Scientist: We begin with a 69-residue minibinder against an HNH endonuclease from Alphaproteobacteria.

The target sequence is MPIAPEHRWFYPIDWRELSQVIRFVRAKGRCEHCGRPHGQDVTHLGDGTWWDAERGTWRDGRGRRVRKLPPPEAIEEGQPGLTGIPPAPRLAVTRVVLASAHLDHDPGNNRARNLAALCQRCHMLHDGKEHRRRRWSKVFRLRALGDLFDGHL

The starting binder is QSDGSESSAERYRMKRLLRRMIRRYREKAASSGSSFTANDADQFIFLLELLERLEEEDEEERARREREQ

How does it sit?

Colleague: All structures and outcomes here are computed, since none of these binders has been made or assayed. Two binder helices lie against the target helix that carries E17, Q20, V21 and V25. From the first, the binder's M14, L17, L18 and M21 pack on that surface, with arginines reaching the target's E17 and Q20. From the second, F46, L50 and L54 add nonpolar contact, while N39 and Q43 hydrogen-bond to the target loop holding N110 and R111.

Scientist: What does Y25L+D42E do? The binder's Y25 rests on the target's P12, and its D42 only grazes the target's R113.

Colleague: That variant is predicted to bind better and becomes the best design so far. L25 touches both P12 and I13 of the target, and E42 forms a salt bridge with R113. Leucine may fit this nonpolar patch more closely, and glutamate has an extra carbon of reach, but their contributions cannot be separated.

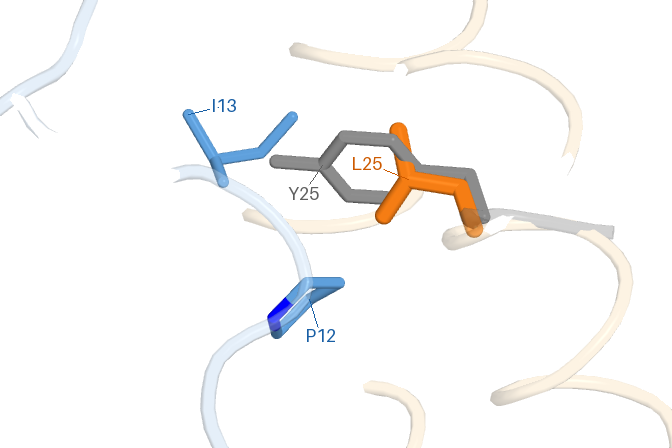
Y25L beside the target's P12 and I13, with the old side chain gray, the new one orange and target residues blue. The close-ups each come from a single predicted structure, whose polar contacts are dashed; the discussion ignores those that don't recur across predictions.

Scientist: On top of that comes N39Q+I45Q. In this design the binder's N39 just brushes the target's R111, and I45 has no lasting contact.

Colleague: It ranks higher, so both mutations stay. Q39 hydrogen-bonds to the backbone of the target's N110 and packs against N110 and R111, while the binder's E42 now leans on R111 too. Q45 remains out of contact. The longer amide reaching the loop is a plausible explanation, though Q45 may also contribute.

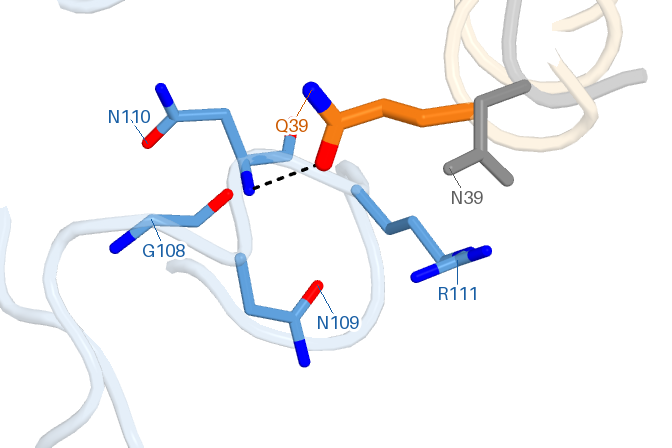
N39Q next to the target loop from G108 to R111.

Scientist: And L18Y+L25K? The binder's L18 sits on the target's V21, and L25 on P12 and I13.

Colleague: The pair scores far below the best design so far, with no reliable placement on the target. Lysine brings a charge to a nonpolar patch, and tyrosine may be too bulky beside V21. Either could be responsible, and both leucines stay.

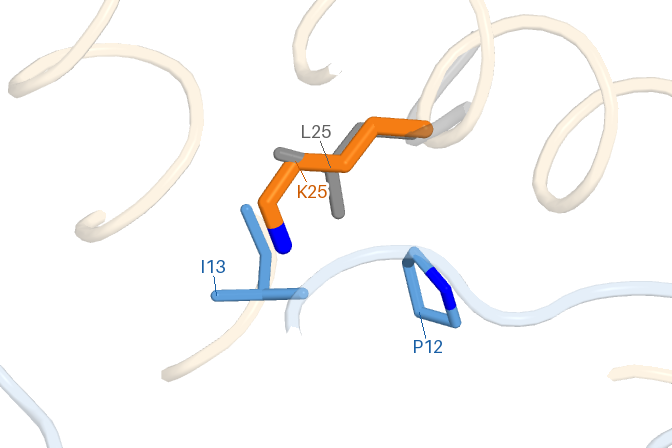
L25K, overlaid on the earlier design's pose, with the target's P12 and I13.

Scientist: What about L18Y+Q39E? That again replaces the leucine on the target's V21, along with the glutamine bonded to the N110 backbone.

Colleague: It is predicted to bind far worse, and its position is too uncertain to read contacts from. Glutamate lacks glutamine's hydrogen-bond donor, which could matter even with the target's positive R111 nearby. L18Y is common to this variant and the previous one, making it a suspect, but it never appears alone.

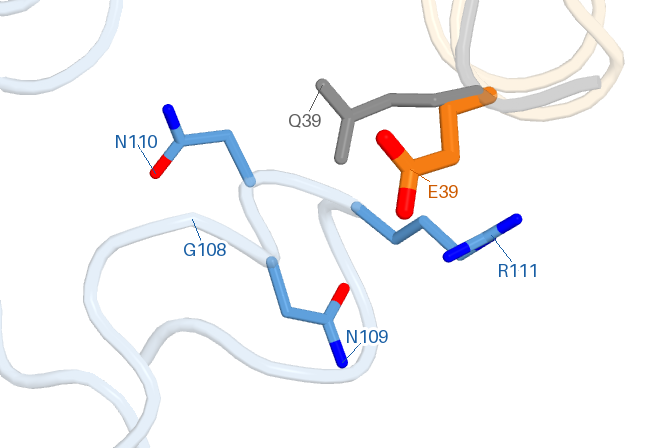
Q39E, superimposed on the earlier pose, with the target's G108 to R111.

Scientist: How does S31R fare? The binder's S31 lies against the target's F10.

Colleague: It ranks about the same and is not adopted. The arginine rests on the target's W9 instead. Arginine often packs well on aromatic rings, but here it seems merely to trade one peripheral contact for another.

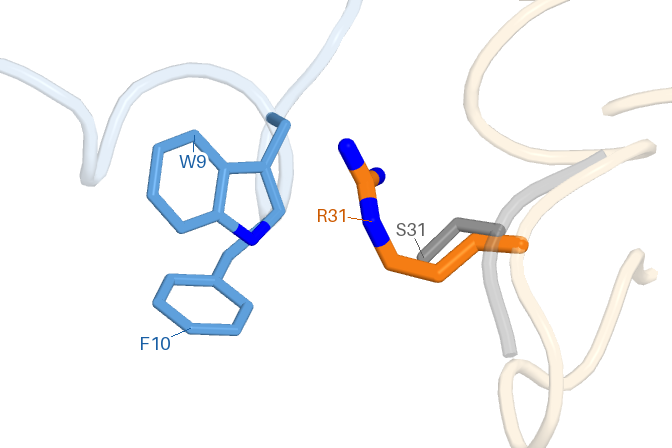
S31R near the target's W9 and F10.

Scientist: Take M14Y+R24E. The binder's M14 touches the target's V25, while R24 packs on P12 and forms a salt bridge with the target's E17.

Colleague: This is predicted to diminish binding, so we leave it. Y14 spreads across the target's Q20, F24 and V25. E24 keeps the P12 contact but loses the salt bridge, and the binder's L17 comes away from Q20. Putting an acid near the target's E17 probably costs more than any benefit from the ring, although neither mutation is isolated.

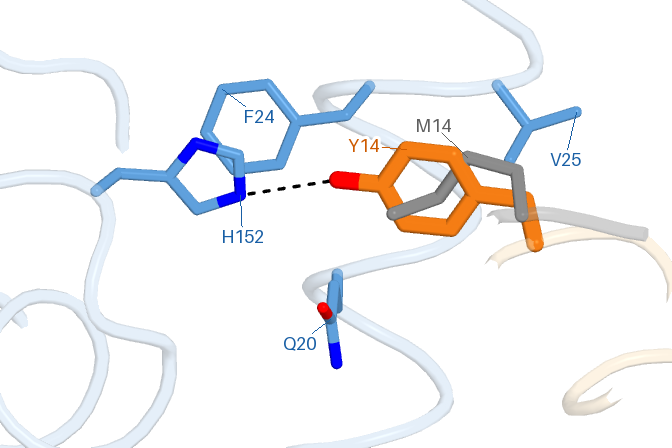
M14Y among the target's Q20, F24, V25 and H152.

Scientist: Then there is L17D+L25E. The binder's L17 covers the target's E17, Q20 and V21, and L25 covers P12 and I13.

Colleague: That ranks far lower, and no convincing complex emerges. Carboxylates are costly to strip of water and substitute poorly for leucine in packing. The binder's D17 could also repel the target's E17. Both leucines are retained.

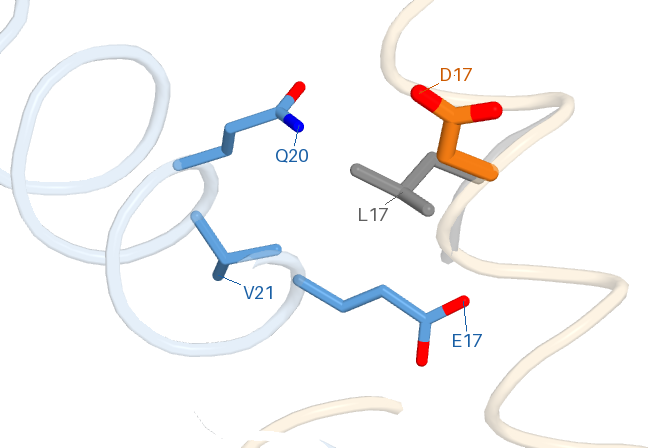
L17D, placed in the earlier pose, with the target's E17, Q20 and V21.

Scientist: What happens with E57G? The binder's E57 makes a salt bridge with the target's K28.

Colleague: It scores below the best design so far, so glutamate stays. G57 makes no stable contact, and a new one between the binder's M21 and the target's L18 does not compensate. The lost charge pair is a likely cause, though glycine also tends to loosen a helix.

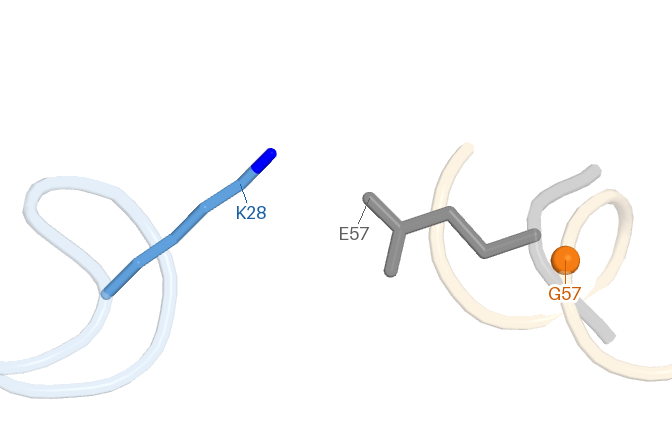
E57G and the target's K28.

Scientist: And E27A, where the binder's glutamate lies on the target's F10?

Colleague: Predicted binding is essentially unchanged, and the mutation is not kept. Alanine gives up the F10 contact, which suggests that contact is worth little.

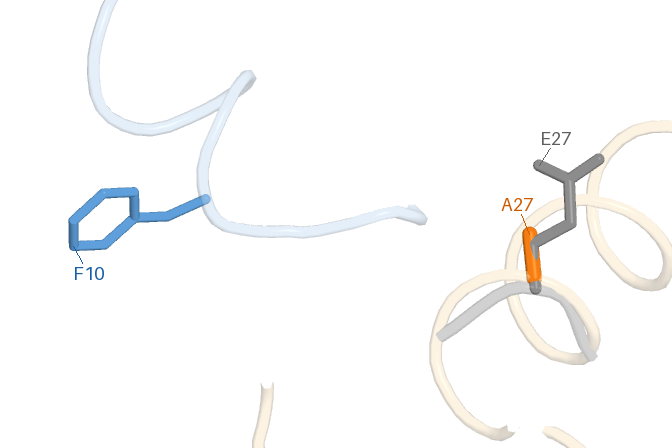
E27A beside the target's F10.

Scientist: Consider L17Y+F46Y. The binder's L17 meets the target's E17, Q20 and V21, and F46 nestles among V21, I22, R26 and A112.

Colleague: The variant ranks far worse, with no dependable binding mode, and is set aside. Tyrosine at 46 adds only a hydroxyl, but an enclosed site may offer it neither room nor a partner. At 17, the ring may crowd the target helix. We cannot tell which matters more.

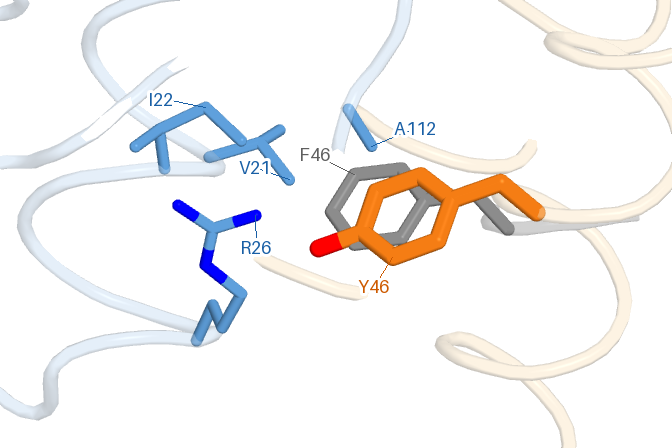
F46Y among the target's V21, I22, R26 and A112.

Scientist: What of M21E+E42Y? The binder's M21 packs on the target's I13, E17 and V21, and E42 now has salt bridges with both R111 and R113.

Colleague: It is predicted to bind far worse, and the pose is uncertain, so neither is carried forward. E21 would bring an acid to nonpolar surface beside the target's E17, while Y42 removes the charge that pairs with two arginines. Both could hurt.

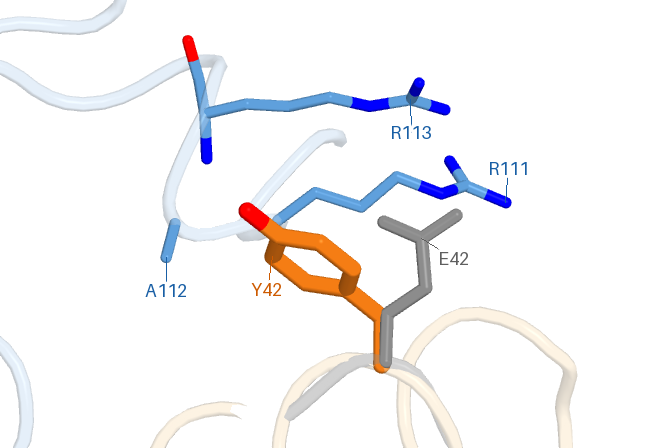
E42Y, laid over the earlier pose, with the target's R111, A112 and R113.

Scientist: Back at the binder's E27, which touches the target's F10, what does E27D do?

Colleague: It scores level with the best design so far, which stands. The shorter aspartate loses the contact, just as alanine does, reinforcing the idea that it is dispensable.

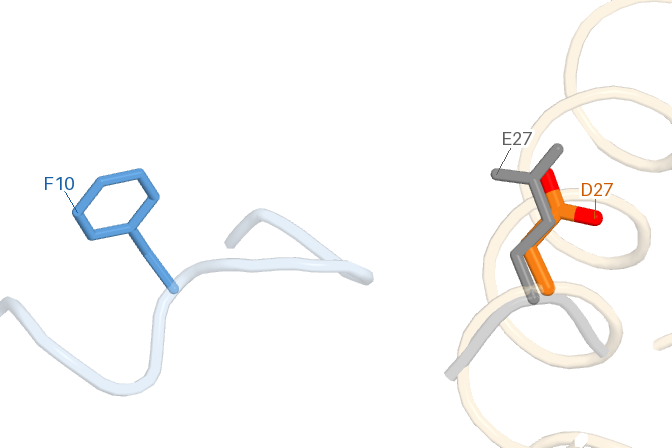
E27D near the target's F10.

Scientist: How about S34R? The binder's S34 is in the loop between its helices, with no persistent target contact.

Colleague: The ranking hardly moves, and serine stays. R34 skims the target's F10, and the binder's Q43 picks up the target's I13. Apparently these additions count for little.

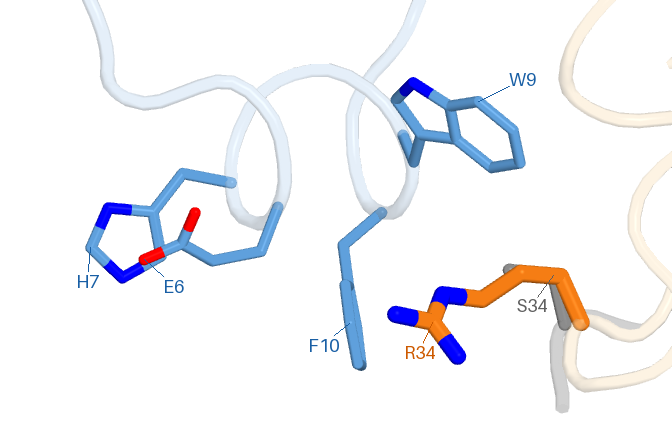
S34R with the target's E6, H7, W9 and F10.

Scientist: And A29K? The binder's A29, in the first helix, also has no regular contact with the target.

Colleague: It is predicted to boost binding and joins the best design so far. K29 makes no stable target contact either, so the contacts do not explain the gain. An effect on the binder's own structure is possible, but that is a guess.

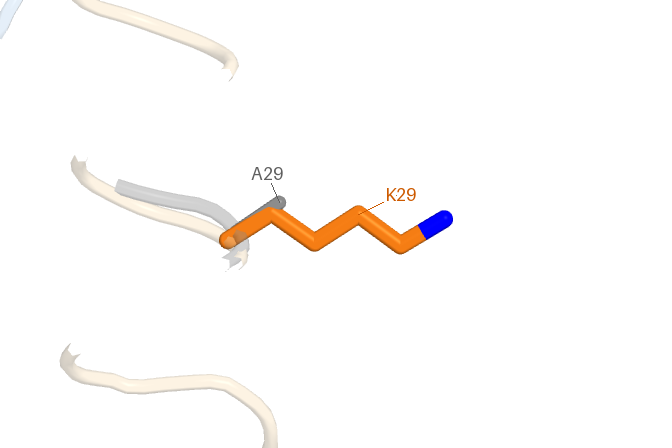
A29K, with no target residue near enough to be drawn.

Scientist: What comes of R53M+E60Q? The binder's R53 is close to another positive charge, the target's K28, and E60 makes no consistent contact.

Colleague: It ranks about equal and is not taken up. M53 removes the like-charge pairing and packs on the target's V25, while Q60 stays clear. That looks favorable, but perhaps water already screens the repulsion, or the two mutations offset each other.

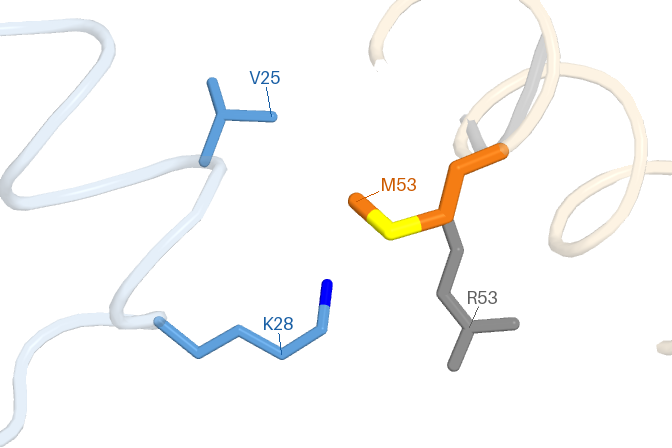
R53M beside the target's V25 and K28.

Scientist: Now L50W, replacing the binder leucine that lies on the target's V25 and R26?

Colleague: Predicted binding stays much the same, so leucine remains. W50 touches the same two residues, and the binder's L47 gains contact with the target's V21. The site seems to have room for a large ring without rewarding it.

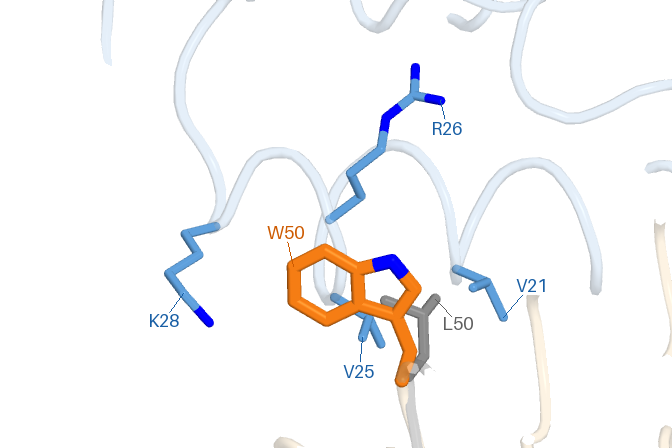
L50W with the target's V21, V25, R26 and K28.

Scientist: What does S31R do with K29 in place? Here the binder's S31 has no lasting target contact.

Colleague: It scores about the same and is not kept. R31 again finds the target's W9, so even as an added contact this seems to offer little.

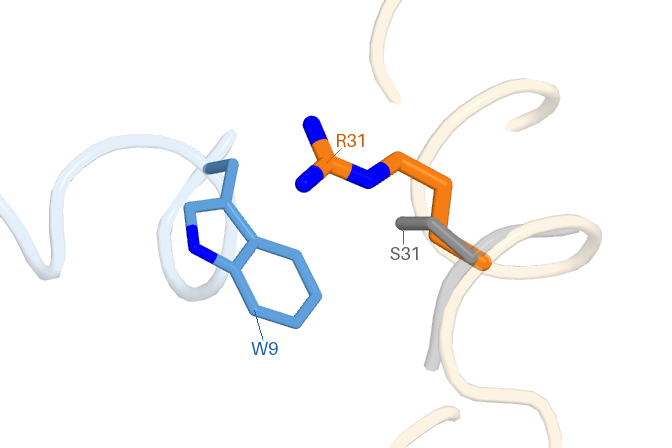
S31R next to the target's W9.

Scientist: And combined, as E27A+S31R? Neither binder residue holds a contact with the target in this design.

Colleague: The pair ranks no higher or lower to speak of, and is left out. A27 stays out of contact, and R31 lies on the target's F10 this time. That shift of partner suggests a loosely held side chain at the rim.

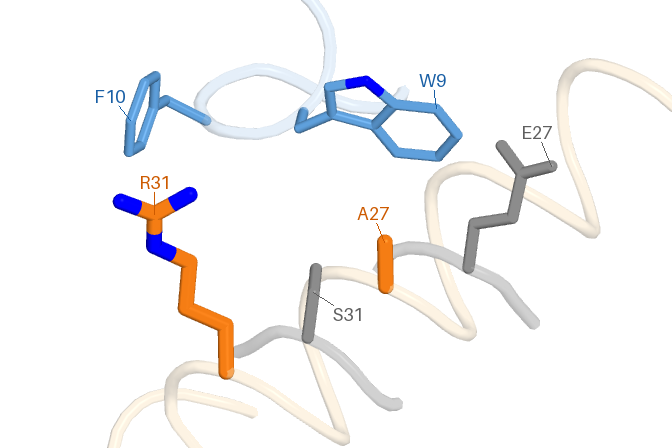
S31R and E27A with the target's W9 and F10.

Scientist: Which design is best overall?

Colleague: The one carrying Y25L+A29K+N39Q+D42E+I45Q. It ranks far better than the start and has a confidently predicted interface, in which the binder's own K28 also packs on the target's F10 and P12 and hydrogen-bonds to the F10 backbone.

Its sequence is QSDGSESSAERYRMKRLLRRMIRRLREKKASSGSSFTAQDAEQFQFLLELLERLEEEDEEERARREREQ

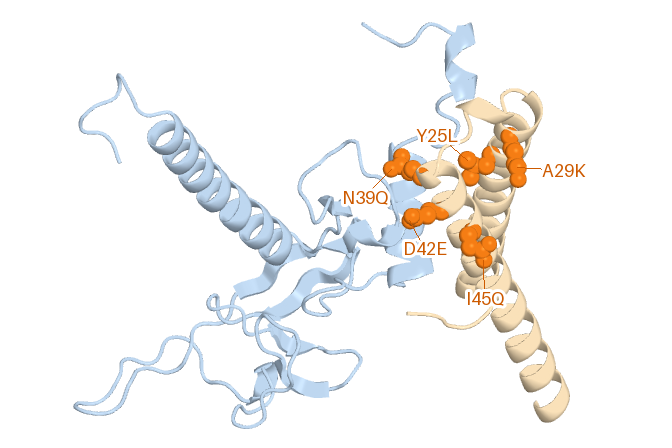
The final complex, with the target pale blue, the binder pale orange and side chains that differ from the start as orange spheres.

Scientist: So what does this target want from a binder?

Colleague: The predictions favor a nonpolar center. The binder's L17, L18, M21 and F46 surround the target's V21, its M14, L50 and L54 cover V25, and its L25 lies on P12 and I13. Around these they favor matched polar partners: glutamate at binder position 42 for the target's R111 and R113, glutamate at 57 for its K28, arginine at 24 for its E17, and glutamine at 39, alongside Q43, for the N110 backbone. They also favor lysine at 29, for unclear reasons.

They give no clear reward for extra bulk at binder position 50 or for the changes at 27, 31 and 34, near the target's W9 and F10. They argue against giving up the salt bridges at 24, 42 and 57, against charges at 17, 21 or 25, and against tyrosine at 17, 18 or 46. Except for position 57, those warnings come from paired mutations, so the blame on any one position remains an inference.